The binder covers a largely hydrophobic patch of strands on an Mss4-like protein from Dothideomycetes, along with the surrounding loops and a short helix at one edge. It is an 85-residue minibinder whose second helix lies across the strands, while the following loop and the start of its third helix reach toward the target's helix.

Target sequence: MATASPPRASPTPASTSAAPAETPVYTYHCVCTQLLFATTTPLSSLPRRGASNPDTTPLDRAYILPLPTRPPEEDDEDRHYALLLHVQPDRDRKPRIVQREDGLEKRYPQRCARCRCAVGYHLDWSHWGSEGEGKSGARGDVAYLLEGAVVGTEEMKRGEGGDTGAGR

Starting binder: SEEENREIDRRAAEIEREIDRLEREQIKDGYGPIIREGRRVVANARLLIRAIRQNRGIGFLLQVRRELLRDLERLLRELRRLLAQ

All structures and changes in binding described here are computed predictions, and none has been checked by experiment. Each round modifies the incumbent, meaning the best design so far. Target residues are labelled as such, and all others belong to the binder.

## Round 1: Arg40→Met

The binding outlook for Arg40→Met is likely positive. On helix 2, arginine hydrogen-bonds to the backbone of target Thr69, whereas methionine only grazes target Thr69 and Tyr81. Such light contacts explain little, though the site may prefer a flexible nonpolar chain to a charged one. Met40 is carried forward.

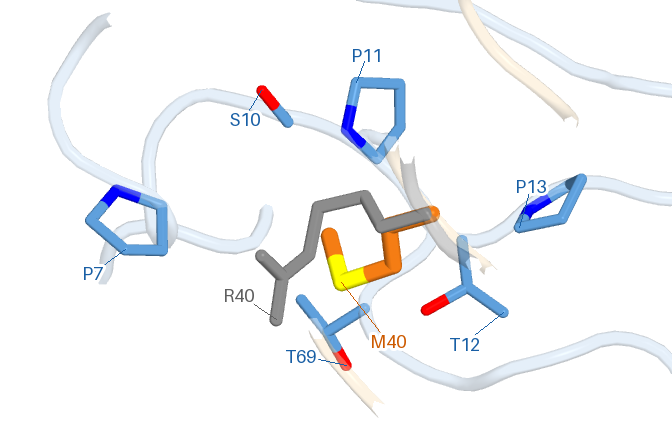
Arg40→Met near target Thr69 and Pro11, with the old side chain in gray, the new one in orange and target residues in blue. In every panel, a dashed line is a polar contact in that particular model; a bond that most other predictions lack is treated as absent in the text.

## Round 2: Gln63→Phe

For Gln63→Phe, the predicted call is worse. Glutamine on helix 3 brushes target Gln34, while phenylalanine finds no lasting partner. The ring probably adds exposed hydrophobic surface without burying anything, and Gln63 stays.

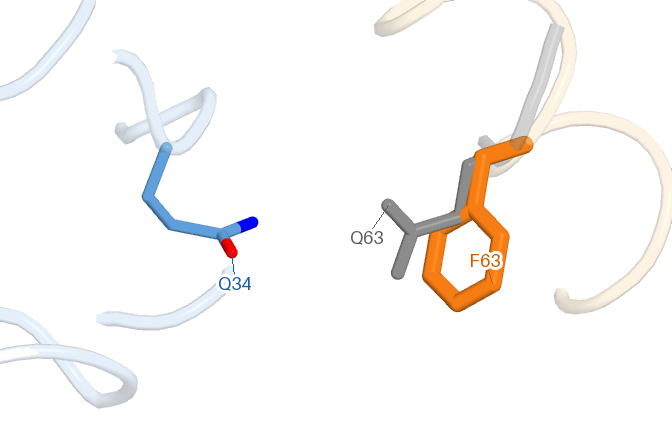
Gln63→Phe beside target Gln34.

## Round 3: Leu48→Pro/Ile58→Thr

The Leu48→Pro/Ile58→Thr variant is predicted to bind far less tightly than the incumbent. Leu48 rests against target Leu83 and Leu85, but proline hardly reaches the latter. In the loop, threonine loses the contacts Ile58 makes with target Thr153 and Lys157, and the binder shifts. Proline likely disrupts helix 2 as well, although the two replacements cannot be judged separately. Neither is kept.

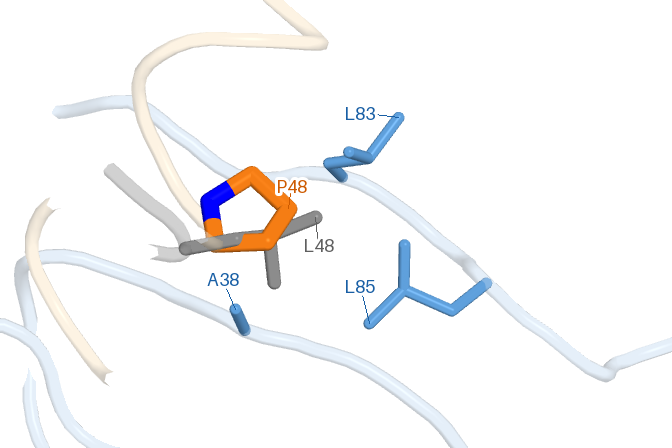
Leu48→Pro with target Ala38, Leu83 and Leu85.

## Round 4: Asn55→Gln

There is reason to expect that Asn55→Gln makes binding neither stronger nor weaker. The longer amide on helix 2 still lies against target Thr153 and adds hydrogen bonds to target Thr27, Thr153 and the Val25 backbone. These may only repay the cost of stripping water from the polar groups. Asn55 stays.

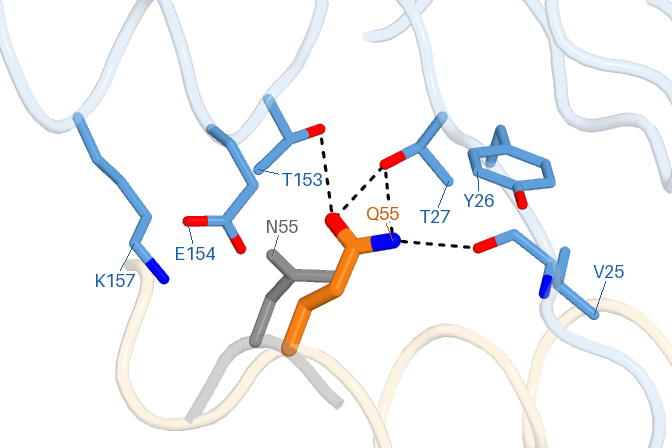
Asn55→Gln among target Val25, Thr27 and Thr153.

## Round 5: Met40→Gln

Swapping in Met40→Gln is expected to leave a much weaker binder. Methionine lightly touches target Thr69 and Tyr81, but the variant cannot be placed reliably, so its contacts are unknown. Since glutamine is similar in size, polarity is the likely problem. Met40 remains.

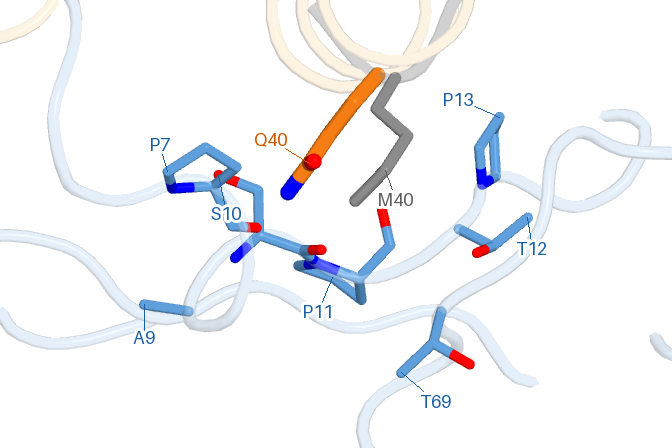
Met40→Gln laid onto the incumbent's pose, near target Thr69 and Pro11.

## Round 6: Glu23→Tyr/Val64→Thr

The predicted binding outlook for Glu23→Tyr/Val64→Thr is strongly positive. On helix 1, Glu23 has no steady partner, and tyrosine just reaches target Glu74. On helix 3, Val64 sits against target Leu35, while threonine settles on target His29 and Thr153, polar neighbors that may suit its hydroxyl.

The binder repositions. Arg53 takes over from Arg50 in a salt bridge with target Glu22, Gln54 gains packing against target Val25, Phe60 replaces Ile58 on target Thr153, and Leu47 leaves target Leu83. Neither replacement can take sole credit, and both join the incumbent.

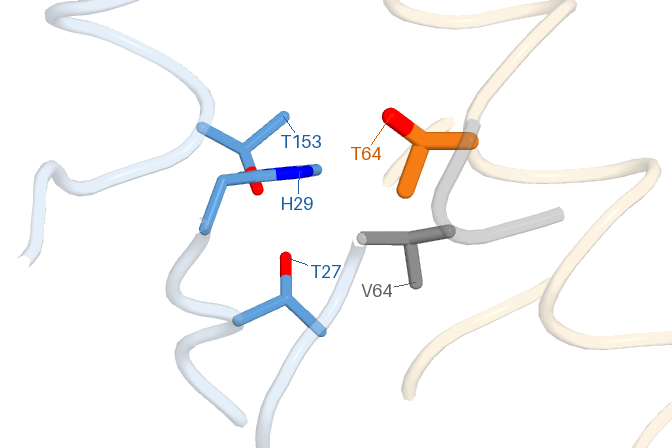
Val64→Thr in the new pose, with target Thr27, His29 and Thr153.

## Round 7: Gln54→Tyr/Phe60→Asp

For Gln54→Tyr/Phe60→Asp, the computed call is far worse. Gln54 hydrogen-bonds to the backbone of target Thr23 and Val25, while tyrosine bonds to the backbone of target Glu22 instead. Phe60 nestles among target His29, Thr33, Thr153 and Met156, all of which aspartate abandons for target Leu35. The binder shifts and Leu48 loses its packing. Emptying the aromatic site is plausibly costly, but either replacement could be responsible, and both are dropped.

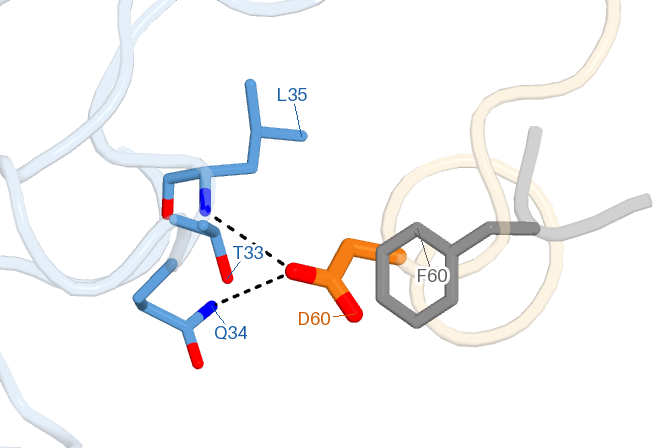
Phe60→Asp in the new pose, with target Thr33, Gln34 and Leu35.

## Round 8: Met40→Lys/Arg50→Tyr

The Met40→Lys/Arg50→Tyr variant is modelled as binding far less tightly than the incumbent. Met40 by now lies against target Thr69, Arg70, Pro71 and Tyr81, while Arg50 hydrogen-bonds to target Thr23 and leans on target Val25. No dependable bound arrangement emerges for the variant. A penalty for charge at position 40 would fit the earlier rounds, but lysine is not tested alone. The incumbent stands.

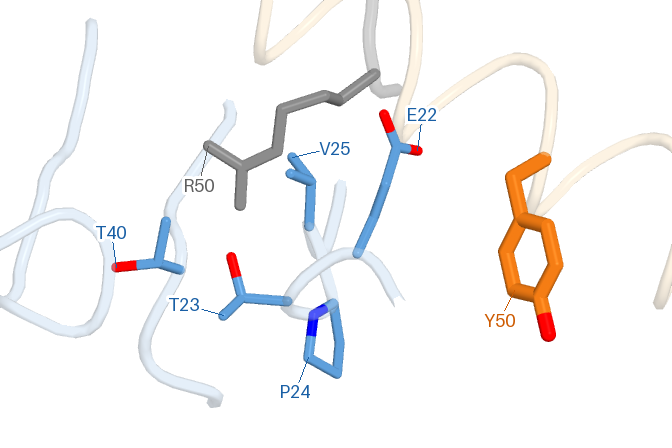
Arg50→Tyr laid onto the incumbent's pose, near target Glu22, Thr23 and Val25.

## Round 9: Arg50→Tyr/Arg53→Glu

There is reason to expect that Arg50→Tyr/Arg53→Glu leaves binding about where it is. Tyrosine gives up the hydrogen bonds to target Thr23 but lies against target Pro20 and Val25. Glu53 loses the salt bridge with target Glu22. New packing may offset the losses, or these polar links on helix 2 may be worth little. The pair is not adopted, but it points toward Lys40 as the trouble in round 8.

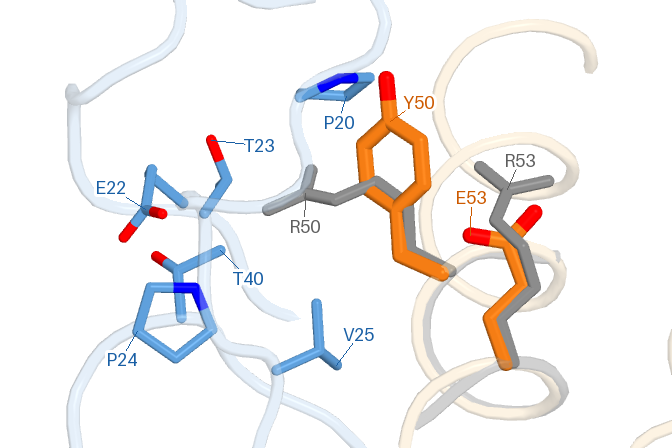
Arg50→Tyr/Arg53→Glu alongside target Pro20, Glu22, Thr23 and Val25.

## Round 10: Thr64→Val/Arg74→Lys

Swapping in Thr64→Val/Arg74→Lys is predicted to give a much weaker binder. Position 64 leaves target His29 and Thr153 and returns to target Leu35. Further along helix 3, lysine loses arginine's faint touch on target Leu85. The binder shifts, and the contacts that Arg53, Gln54 and Phe60 gained in round 6 disappear. It is tempting to blame valine, but the effects are not separated here. Both are discarded.

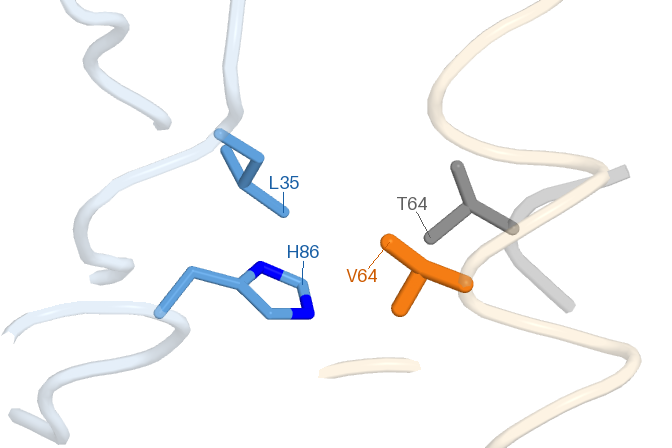
Thr64→Val in the new pose, with target Leu35 and His86.

## Round 11: Ala43→Leu

The computed binding outlook for Ala43→Leu is strongly negative. Both side chains contact target Pro71 and Tyr81, but with leucine the binder moves, pulling Gln54 out of its packing with target Val25 and Phe60 off target Thr153. The extra bulk probably wedges helix 2 away from a close fit, so Ala43 stays.

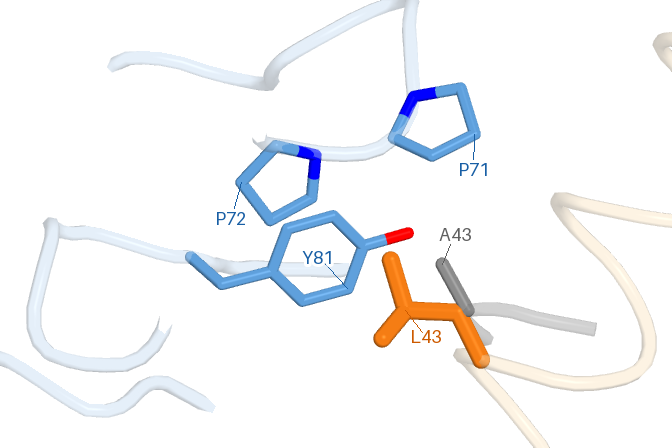
Ala43→Leu against target Pro71, Pro72 and Tyr81.

## Round 12: Arg74→Ile

For Arg74→Ile, the predicted call is no real difference. Arginine only skims target Leu85, and isoleucine makes no lasting contact, which suggests that neither this touch nor the charge is essential. Arg74 is retained.

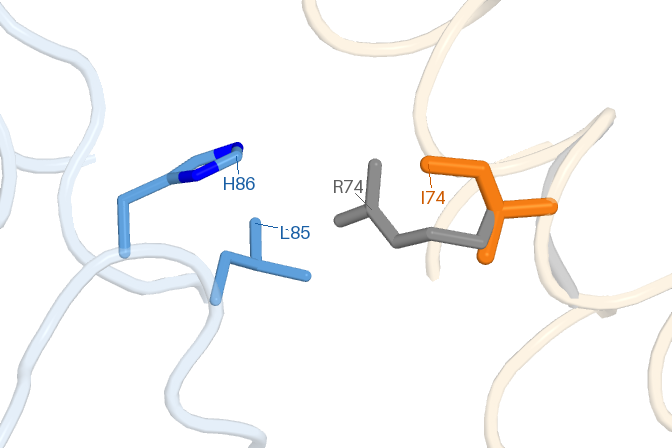
Arg74→Ile near target Leu85 and His86.

## Round 13: Arg74→Lys

The Arg74→Lys variant is predicted to bind far less tightly than the incumbent. Lysine also loses the touch on target Leu85, while Ala43 parts from target Tyr81, Leu48 from target Leu83 and Arg53 from target Glu22. The local contacts do not explain why lysine fares so much worse than isoleucine. It is rejected, and its effect alone means that round 10 cannot establish the value of Thr64.

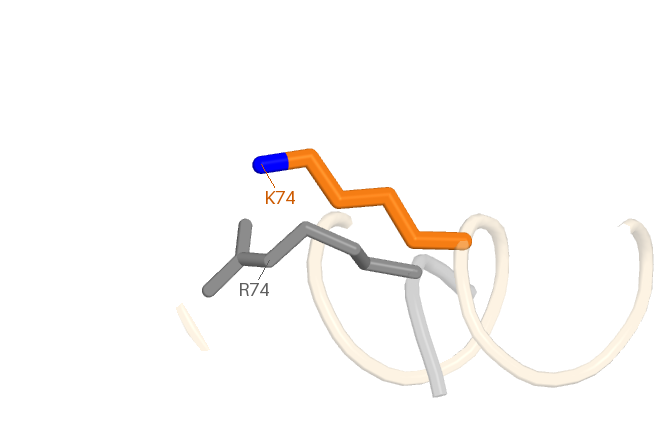
Arg74→Lys, with no target residue close enough to draw.

## Round 14: Leu82→Ile

Leu82→Ile can be expected to make binding neither stronger nor weaker. Neither side chain engages the target from this far end of helix 3, so the interface presumably does not notice. Leu82 stays.

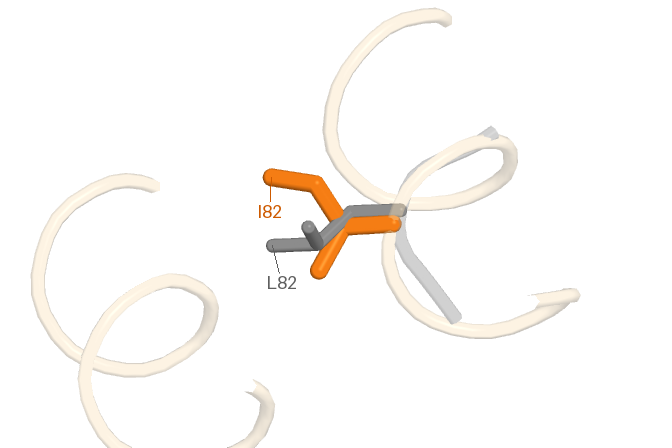
Leu82→Ile, with no target residue near enough to appear.

## Round 15: Glu67→Ile

Swapping in Glu67→Ile is expected to leave a far weaker binder. From helix 3, glutamate lies against target Leu35 and hydrogen-bonds to its backbone. Isoleucine's side chain cannot make that bond and merely grazes target His86. The binder shifts, with Leu48 leaving target Leu83 and Arg50 losing a hydrogen bond to target Thr23. Glu67 seems to hold the helix in register, and it is kept.

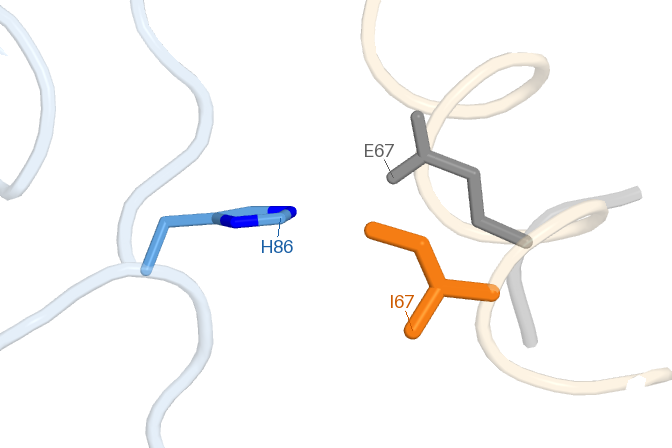
Glu67→Ile in the new pose, beside target His86.

## Round 16: Tyr23→Phe

The binding outlook for Tyr23→Phe is likely neutral. Removing the hydroxyl ends a marginal contact with target Glu74, while Asn55 picks up a hydrogen bond to target Thr27. The hydroxyl appears dispensable, though whether the ring matters is unresolved. Tyr23 remains.

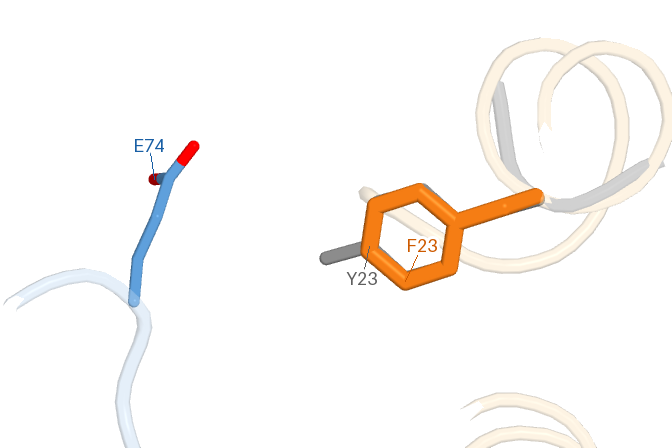
Tyr23→Phe near target Glu74.

## Round 17: Leu48→Ile

For Leu48→Ile, the modelled call is far worse. Isoleucine still meets target Leu83 and Leu85, but the binder shifts, and Arg50, Arg53 and Gln54 lose interactions with target Thr23, Glu22 and Val25, respectively. Branching closer to the backbone may change how helix 2 seats, even at equal volume. Leu48 stays.

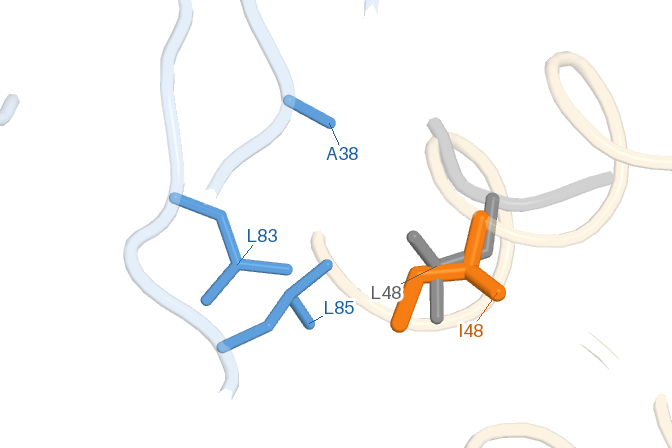
Leu48→Ile with target Ala38, Leu83 and Leu85.

## Round 18: Arg50→Tyr/Glu67→Met

The Arg50→Tyr/Glu67→Met variant is predicted to bind far less tightly than the incumbent. It replaces side chains that hydrogen-bond to target Thr23 and Leu35, and its placement is too uncertain to read new contacts. Rounds 9 and 15 make the loss of Glu67 the likelier cause, without proving it. Neither replacement is kept.

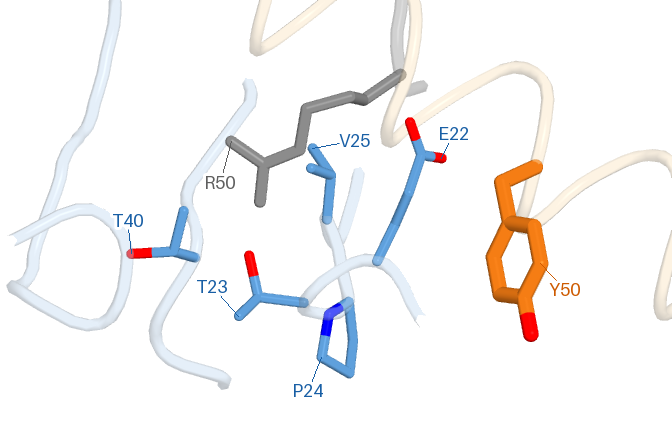
Arg50→Tyr superimposed on the incumbent's pose, with target Glu22, Thr23 and Val25.

## What this target wants

The best design carries Glu23→Tyr/Arg40→Met/Val64→Thr. It is predicted to bind far better than the start, with a confidently modelled interface.

Final binder: SEEENREIDRRAAEIEREIDRLYREQIKDGYGPIIREGRMVVANARLLIRAIRQNRGIGFLLQTRRELLRDLERLLRELRRLLAQ

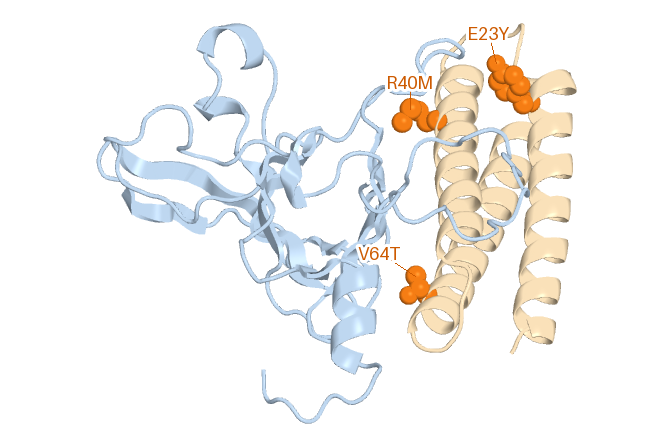
The final complex, with the target in pale blue, the binder in pale orange and side chains that differ from the start as orange spheres.

The predictions favor a closely fitted nonpolar face on helix 2. That means flexible Met40 and small Ala43 by target Pro71 and Tyr81, Leu47 and Ala51 over target Val25, and Leu48 on target Leu83 and Leu85. Hydrogen bonds flank this face, from Asn44 to target Tyr81 and from Gln54 to the target backbone at Thr23 and Val25, although positions 44, 47 and 51 are never varied. The arginines at 50 and 53 look more negotiable.

On helix 3, the favored arrangement has aromatic Phe60 and small, polar Thr64 against target His29 and Thr153, with Glu67 accepting a hydrogen bond from the backbone of target Leu35. The benefit of Thr64 is seen only together with an aromatic residue at position 23.

The predictions argue against polar or charged residues at 40, extra bulk at 43, proline or isoleucine at 48, phenylalanine at 63, nonpolar residues at 67 and, for unclear reasons, lysine at 74. They tend to reward side chains that let both helices seat together, which neither extra hydrogen bonds nor a conservative replacement guarantees.